# Reshaping a minibinder for a Cd(II)/Pb(II)-responsive regulator

The binder covers a mostly helical surface of the Cd(II)/Pb(II)-responsive transcriptional regulator from Pseudomonadota, where an exposed phenylalanine and a leucine lie among charged side chains. All structures and outcomes here are computed, and none comes from an experiment.

Target sequence: MRIGELAQSCCVDADTIRFYEKRGLLPPPQRQSNGYRSFDTQHVERLAFIRHCRALDMSLAEIQRLLDAGSHPDADCGDINALIDNHLDTLRQRIASMQALEQQLQALRSRCGEHRAVEACGILNELTAVAIGSVSDGAGVEIGPGADDGAGER

Starting minibinder, 87 residues: NYYKKSKALMIEFLERLAQQGGKKGKVARLMLEELESETFTDDDLEDYIDWLFDEGDFADMLDLDKENKKEYRKLVKKIKKLRKKRQ

Folding the sequences together gives this model.
Amino acid sequence: MRIGELAQSCCVDADTIRFYEKRGLLPPPQRQSNGYRSFDTQHVERLAFIRHCRALDMSLAEIQRLLDAGSHPDADCGDINALIDNHLDTLRQRIASMQALEQQLQALRSRCGEHRAVEACGILNELTAVAIGSVSDGAGVEIGPGADDGAGER
Amino acid sequence: NYYKKSKALMIEFLERLAQQGGKKGKVARLMLEELESETFTDDDLEDYIDWLFDEGDFADMLDLDKENKKEYRKLVKKIKKLRKKRQ
């Protein structure tokens, strides 16, 4: 099948399929005599596997390691187990960061339990006070200590 | 250092493409995921740099428009200069 048919069948953009081929996540397609890429059932199965792993929030590096492990069916599965354990640990760290953010927002919301004028709003006053503290003392920013650990790597 | 500076320049360029969205944004985010992986080695970066120097392949993969091709060519010149300074 052509790349457009593969893209439609697997619900993956043709540009993403080309990227996966370039990076070795998909085997190279057969070439027809007219120069067309011809994809087969093996590509459909591989793409479905990659899409499922992406739905589990796995990185391309992790997926490549799973594919490499699968090419050695007699090898010990300890490397696969370690990969999944690392992924779970990463997910647990992200869950903990989201729970910490939830607690911070709940504390902010509790500062203003009633409708009142914006000038008297405890939420705005607290956010403004923290922002002014960070401007007047560039070294004492208390909002940011988890930002590099919890937010950025995806 | 050649690897650190080259990687930072590539990330900066790809982040700008990712912010533009669309087809170029999707592929740029996939490239960023690889470049920012903890398992990404200097050998992997050399492969990326060799790919970067192939405009017909790299620029086509990102579907670069005229303006982004100008920035891409600036990136290539900067990295070629860094490679020359390396021992």
């Amino acid at each position: 099948m052509r790349i457009g048919e593969l893209a439609q069948s697997c619900c993956v953009d043709a540009d993403t399929i080309r990227f996966y081929e370039k990076r070795g996540l998909l085997p190279p397609p057969q070439r027809q005599s007219n120069g067309y890429r011809s994809f087969d059932t093996q590509h459909v199965e591989r793409l479905a596997f990659i899409r499922h792993c992406r739905a589990l929030d796995m990185s391309l590096a992790e997926i490549q390691r799973l594919l490499d492990a699968g090419s050695h069916p007699d090898a010990d599965c300890g490397d696969i187990n370690a990969l999944i354990d690392n992924h779970l640990d990463t997910l647990r760290q992200r869950i903990a960061s989201m729970q910490a953010l939830e607690q911070q927002l709940q504390a902010l919301r509790s500062r203003c339990g009633e409708h009142r004028a914006v000038e008297a709003c405890g939420i705005l006053n607290e956010l403004t006070a923290v922002a002014i503290g960070s401007v007047s003392d560039g070294a004492g920013v208390e909002i940011g200590p988890g930002a590099d650990d919890g937010a950025g790597e995806r | 250092n050649y690897y650190k500076k080259s990687k930072a320049l590539m990330i900066e360029f790809l982040e700008r493409l990712a912010q533009q969205g669309g087809k170029k944004g999707k592929v740029a985010r996939l490239m960023l995921e690889e470049l920012e992986s903890e398992t990404f080695t200097d050998d992997d970066l050399e492969d990326y740099i060799d790919w970067l120097f192939d405009e017909g392949d790299f620029a086509d993969m990102l579907d670069l428009d005229k303006e982004n091709k100008k920035e891409y060519r600036k990136l290539v010149k900067k990295i070629k200069k860094l490679r020359k300074k390396r021992q």

Helices 2, 3 and 4 of the binder surround the target's Phe19 with Val27, Leu30, Met31, Trp51 and Met61. Around them, binder carboxylates pair with the target's Arg18, Lys22, Arg23 and Arg54. Each mutant is compared with the reference, the best design up to that point. Replacements always refer to the binder.

## M31R/E33Y/D60E

Predicted affinity decreases sharply with M31R/E33Y/D60E, and the mutant cannot be placed reliably on the target. In the reference, Met31 of helix 2 touches the target's Phe19, while Glu33 and the helix 4 residue Asp60 pair with the target's Arg54 and Arg18. Adding charge beside an aromatic ring while removing the acid at 33 is plausibly costly.

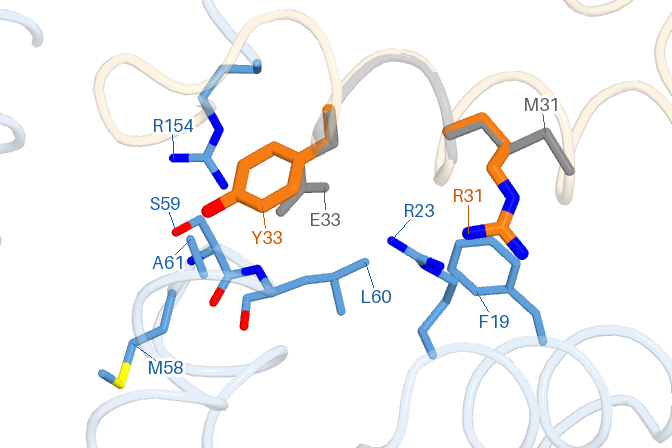
E33Y and M31R overlaid on the earlier pose near target Phe19, Ser59 and Leu60, with old side chains gray, new ones orange and target residues blue. Only one of the repeated predictions is pictured each time, with dashes for its possible hydrogen bonds; the text follows the consensus of the predictions, so the two can differ.

## E33R/E34D/M61E

E33R/E34D/M61E is predicted to diminish binding greatly, leaving no dependable pose. On helix 2, arginine at 33 would confront the target's Arg54, formerly a salt-bridge partner, whereas aspartate at 34 keeps the charge that attracts the target's Arg23. On helix 4, glutamate replaces a methionine lying against the target's Arg18, Phe19 and Lys22. The changes at 33 and 61 are the likelier liabilities.

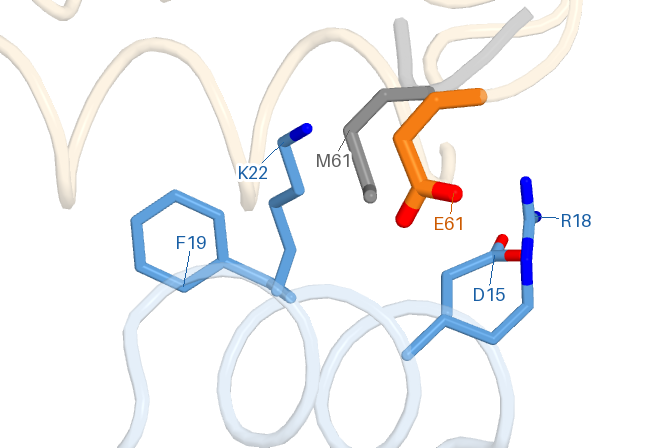
M61E overlaid on the earlier pose beside target Arg18, Phe19 and Lys22.

## K26R/V27M/W51M

K26R/V27M/W51M is expected to hurt, and its position on the target is uncertain. In the reference, Lys26 and Val27 of helix 2 meet the target's Asp13 and Asp15/Phe19, respectively, and Trp51 of helix 3 covers its Phe19, Lys22 and Arg23. Each replacement preserves charge or hydrophobic character, so the contacts offer no clear explanation.

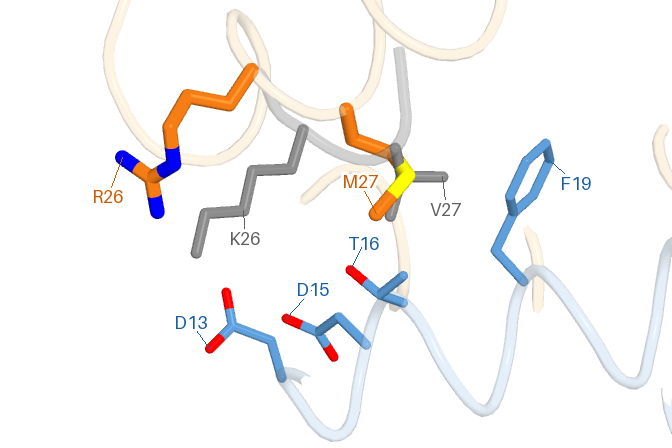
V27M and K26R near target Asp13, Asp15 and Phe19.

## E34D/D42N/D47R

A large increase in predicted affinity follows E34D/D42N/D47R. The shorter Asp34 on helix 2 retains the salt bridge to the target's Arg23 and now also touches its Leu60. The binder's Thr39 gains contacts with the target's Ser59 and Glu62.

On helix 3, position 42 stays out of the interface, and Arg47 brings a like charge near the target's Arg23. A closer fit around Asp34 may outweigh that repulsion, though no replacement is tested alone. This mutant becomes the reference.

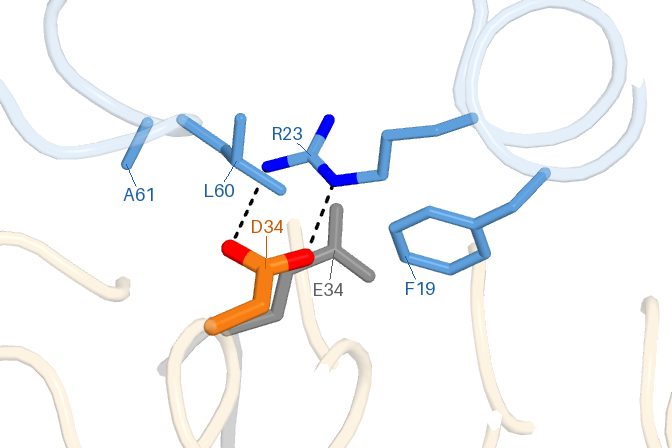
E34D with target Phe19, Arg23, Leu60 and Ala61.

## K26E/V27D

With K26E/V27D, predicted affinity decreases. Lys26 of helix 2 loses its salt bridge to the target's Asp13, and position 27 loses a marginal contact with the target's Asp15. Neither new carboxylate finds a lasting partner, probably because this edge of the target is itself acidic.

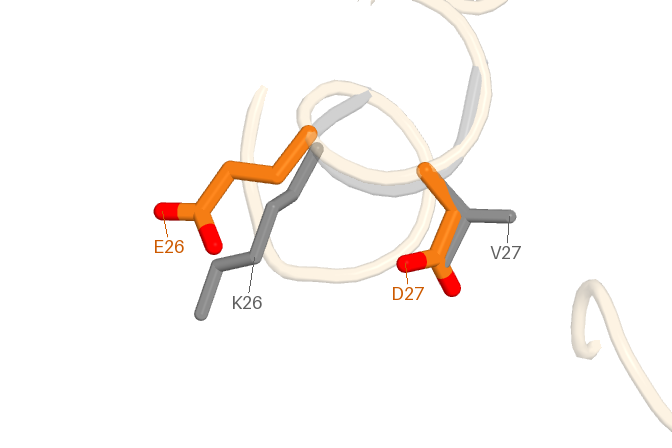
K26E and V27D, with the old binder overlaid on the new pose and no target residue close enough to draw.

## E36R/W51M/L52V

E36R/W51M/L52V is predicted to boost binding. On helix 3, Met51 keeps the tryptophan's contacts with the target's Phe19 and Lys22 and adds Arg23. Positions 36 on helix 2 and 52 on helix 3 make no persistent target contact, but the binder's Val27 now rests against the target's Asp15 and Phe19.

A flexible methionine may fit here better than a rigid indole, although W51M also appeared in an unfavorable combination earlier. All three replacements enter the reference.

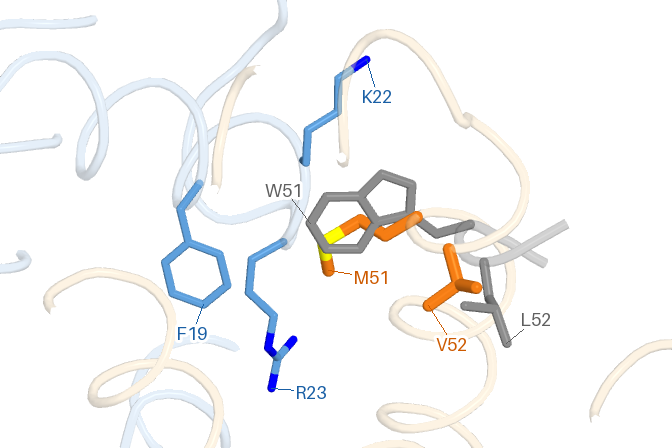
W51M and L52V near target Phe19, Lys22 and Arg23.

## D57S/D60S

D57S/D60S leaves predicted affinity essentially unchanged. On helix 4, Ser57 gives up the salt bridge to the target's Lys22, while position 60 only grazes the target with either side chain. Exposed ion pairs often contribute little because water competes for both charges, which may apply here. The reference is retained.

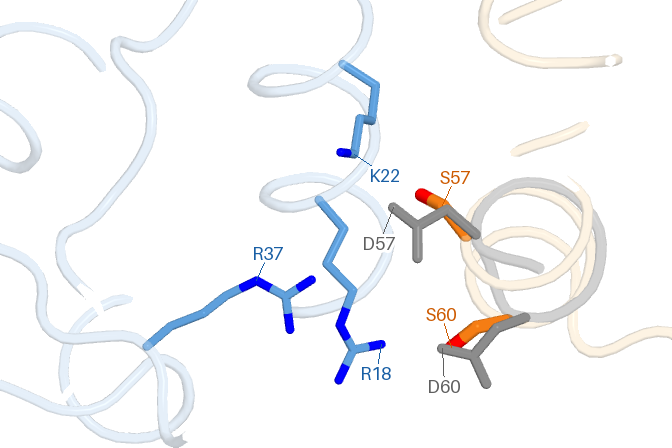
D57S and D60S near target Arg18 and Lys22.

## E33D/D34Y/T41W

E33D/D34Y/T41W is expected to hurt severely, and no trustworthy complex emerges. Tyrosine removes the helix 2 carboxylate that pairs with the target's Arg23 and adds bulk beside its Leu60. Aspartate at 33 shortens the reach toward the target's Arg54, and tryptophan displaces a loop threonine that hydrogen-bonds to the target's Arg65. Any of these could contribute.

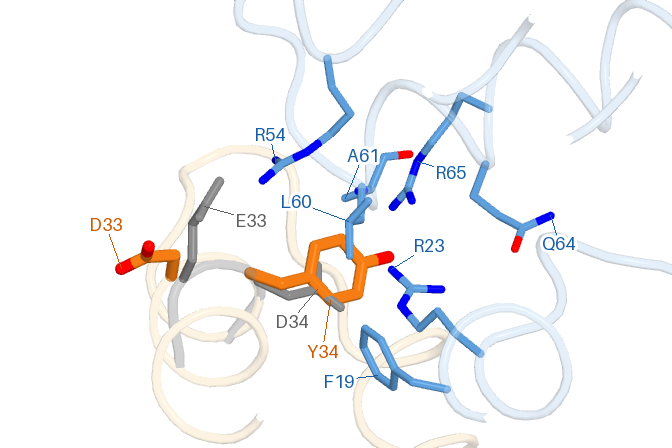
D34Y and E33D overlaid on the earlier pose near target Arg23, Arg54 and Leu60.

## S37Y/D57Q

Predicted affinity falls steeply for S37Y/D57Q, whose binding mode is unresolved. In the reference, the loop residue Ser37 hydrogen-bonds to the target's Ser59, and Asp57 of helix 4 pairs with the target's Lys22. Since D57S/D60S tolerates losing that pair, suspicion falls mainly on the large ring at 37.

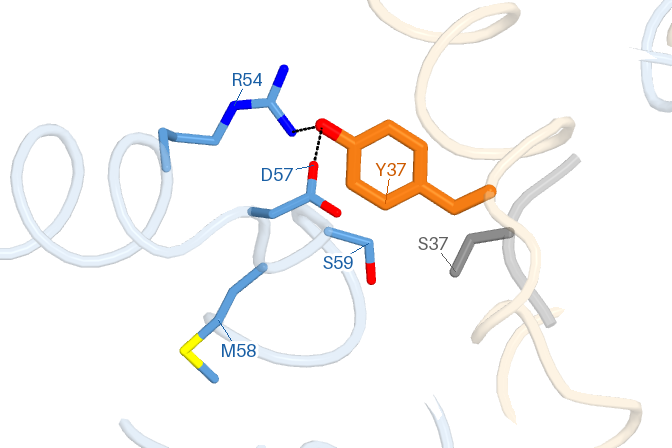
S37Y near target Arg54, Met58 and Ser59.

## K26A/L30K/T41N

K26A/L30K/T41N is predicted to diminish binding drastically, and the mutant has no convincing placement. Leu30 on helix 2 normally lies against the target's Thr16 and Phe19, where lysine would probably be costly to shield from water. The other replacements remove Lys26, partner of the target's Asp13, and alter loop residue Thr41, partner of its Arg65, so the blame may be shared.

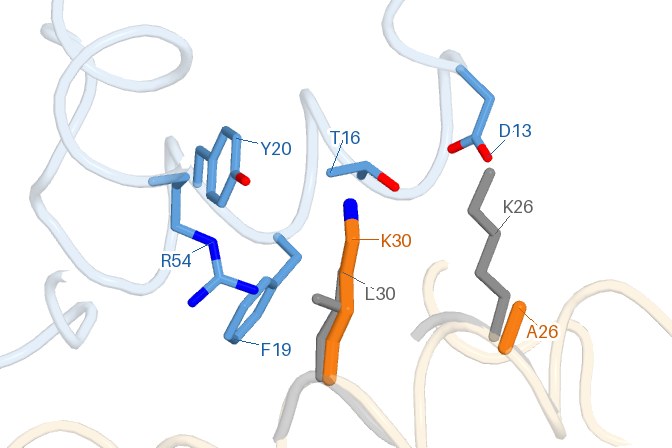
L30K and K26A overlaid on the earlier pose near target Asp13, Thr16 and Phe19.

## T41Q/Y48Q/M51Q

A large decrease in predicted affinity accompanies T41Q/Y48Q/M51Q. Gln41 in the loop preserves the hydrogen bond to the target's Arg65. On helix 3, however, Gln48 only brushes the target's Phe19 and Arg23, which tyrosine covered, and Gln51 leaves both while hydrogen-bonding to the backbone of the target's Lys22. That bond apparently cannot repay the lost nonpolar contact.

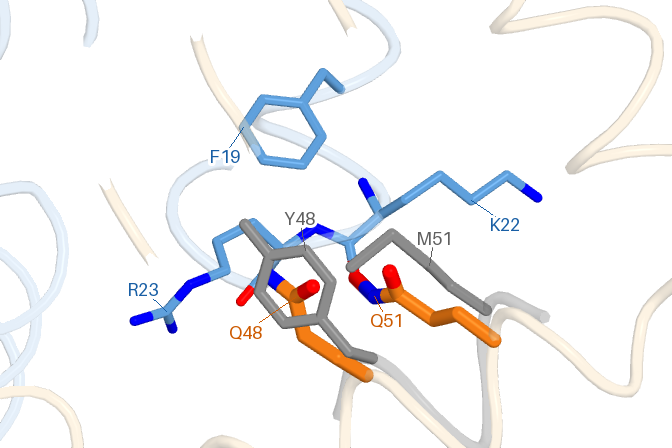
M51Q and Y48Q with target Phe19, Lys22 and Arg23.

## K26R/R47E

K26R/R47E is expected to hurt. Arg26 on helix 2 keeps the salt bridge to the target's Asp13. On helix 3, Glu47 turns a repulsion with the target's Arg23 into a salt bridge, but loses the hydrogen bond to that residue's backbone. The binder's Asp44 also stops nestling against the same arginine. These losses may matter, yet the contacts do not settle the cause: better charge matching alone guarantees nothing.

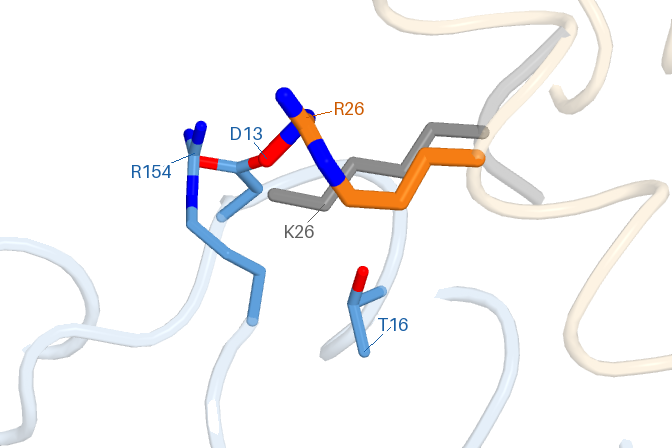
K26R near target Asp13 and Thr16.

## E38Q/R47N/M61K

Predicted affinity decreases greatly with E38Q/R47N/M61K. Met61 of helix 4 lies against the target's Arg18 and Phe19, whereas Lys61 makes no sustained contact, perhaps repelled by this basic patch. Asn47 on helix 3 loses the hydrogen bond to the backbone of the target's Arg23, and loop position 38 remains peripheral. Together with the earlier M61E mutant, this suggests that position 61 prefers a nonpolar side chain to either charge.

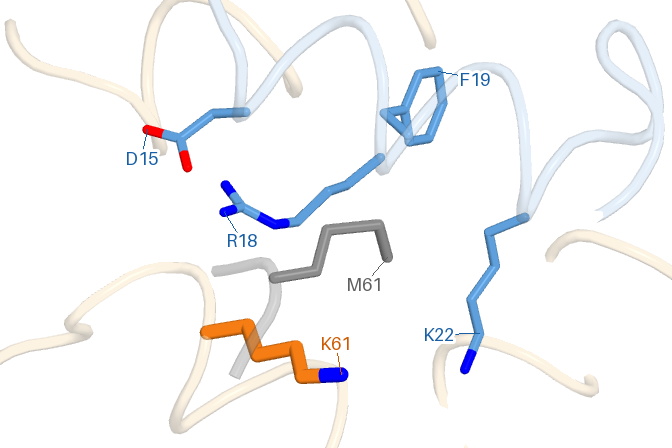
M61K near target Arg18, Phe19 and Lys22.

## L30W/D44E

L30W/D44E is predicted to diminish binding substantially. Trp30 on helix 2 still meets the target's Thr16 and Phe19, and Glu44 on helix 3 still pairs with its Arg23 and Arg65. Elsewhere, the binder's Val27, Asp34 and Thr39 lose contacts with the target's Asp15, Leu60 and Ser59, respectively. The larger side chains may keep their own partners while pushing neighbors out of position.

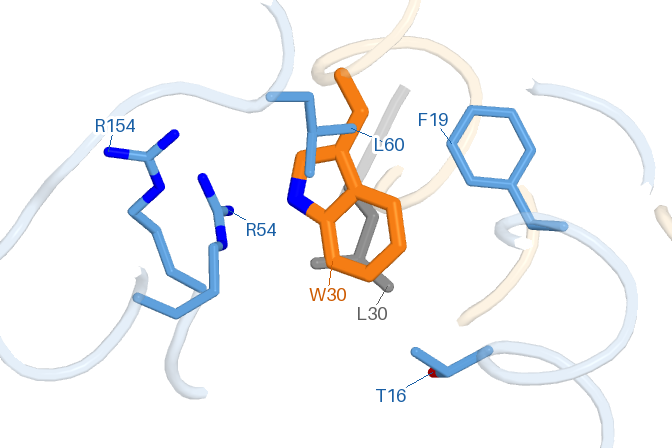
L30W near target Thr16, Phe19 and Leu60.

## L30A/D34G/D60N

L30A/D34G/D60N is expected to hurt badly, with no reliable pose remaining. Alanine removes most of the helix 2 side chain that covers the target's Phe19. Glycine removes the carboxylate facing the target's Arg23 and may loosen the helix. Position 60 on helix 4 scarcely reaches the target and tolerates serine, so the two truncations are the more probable causes.

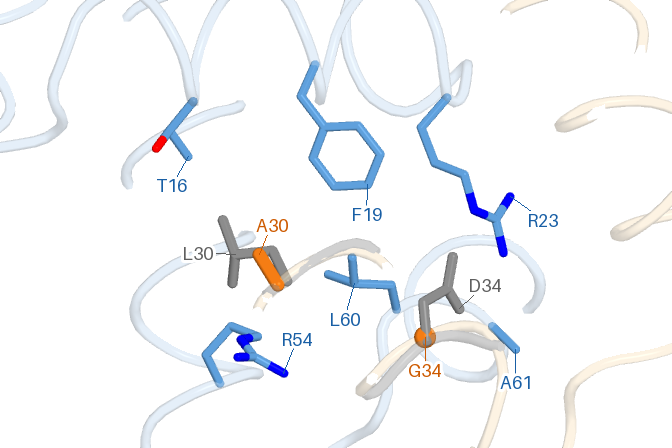
L30A and D34G overlaid on the earlier pose near target Phe19, Arg23 and Leu60.

## V27M/T39E

Predicted affinity increases with V27M/T39E. Met27 on helix 2 maintains valine's contacts with the target's Asp15 and Phe19. In the loop, Glu39 gives up threonine's hydrogen bond to the target's Ser59 but spreads across its Ala61, Glu62 and Leu83, with a backbone hydrogen bond to its Arg65.

The binder's Lys23 gains a salt bridge to the target's Asp15 as Lys26 loses its own to Asp13, and Leu30 reaches the target's Leu60. Broader coverage may explain the gain, though the replacements are not separated. Both are carried into the reference.

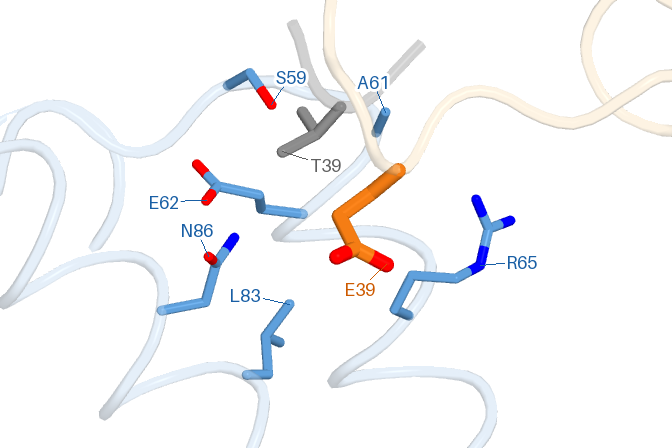
T39E with target Ser59, Ala61, Glu62, Arg65 and Leu83.

## M31R/D54M

M31R/D54M is predicted to diminish binding sharply, and the complex cannot be modelled with confidence. Loop residue Asp54 only skims the target's Lys22, whereas Met31 of helix 2 contacts its Phe19. Both mutants containing M31R fare very poorly, which suggests that charge is unwelcome beside this ring.

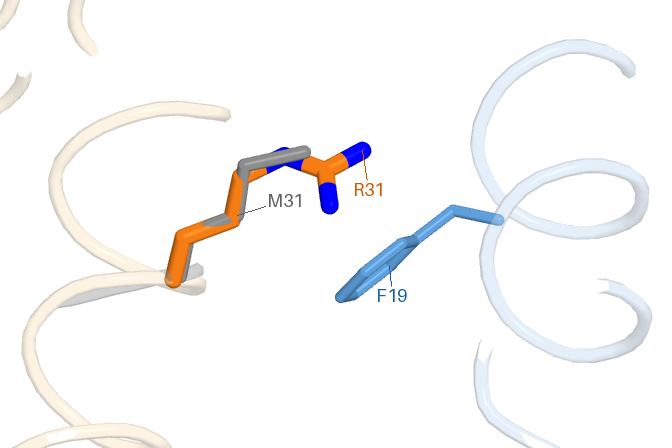
M31R overlaid on the earlier pose beside target Phe19.

## What the target favors

The best design combines E34D/D42N/D47R, E36R/W51M/L52V and V27M/T39E. Its predicted affinity is far higher than that of the starting design, and its interface is modelled with confidence.

Final sequence: NYYKKSKALMIEFLERLAQQGGKKGKMARLMLEDLRSEEFTNDDLERYIDMVFDEGDFADMLDLDKENKKEYRKLVKKIKKLRKKRQ

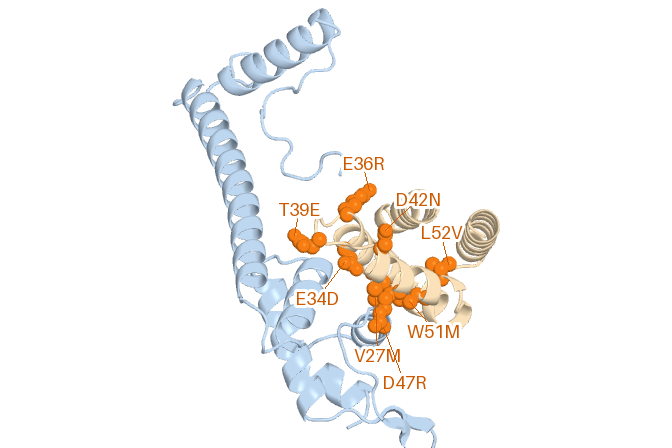
The final complex, with the target pale blue, the binder pale orange and side chains that differ from the start as orange spheres.

The predictions favor a nonpolar enclosure for the target's Phe19, built from binder Met27, Leu30, Met31, Tyr48, Met51 and Met61. Flexible aliphatic side chains and one tyrosine suit it. Mutants that introduce charges or amides here, or greatly change the size of Leu30, all lose predicted affinity.

Around that center, the predictions favor binder carboxylates facing target arginines: Glu33 toward Arg54, Asp34 toward Arg23, and Asp44 toward Arg23 and Arg65. In the binder's loop, a small polar Ser37 suits the target's Ser59, and a longer Glu39 extends coverage toward its Leu83. Binder Arg47 is worth keeping despite its charge, while positions 57 and 60 accept serine with little predicted effect.

Because the replacements come in groups, these preferences remain inferences. They argue against acids facing the target's Asp13 and Asp15, bulky rings at binder positions 30, 34 and 37, and trading nonpolar contact with the target's Phe19 for a new polar bond.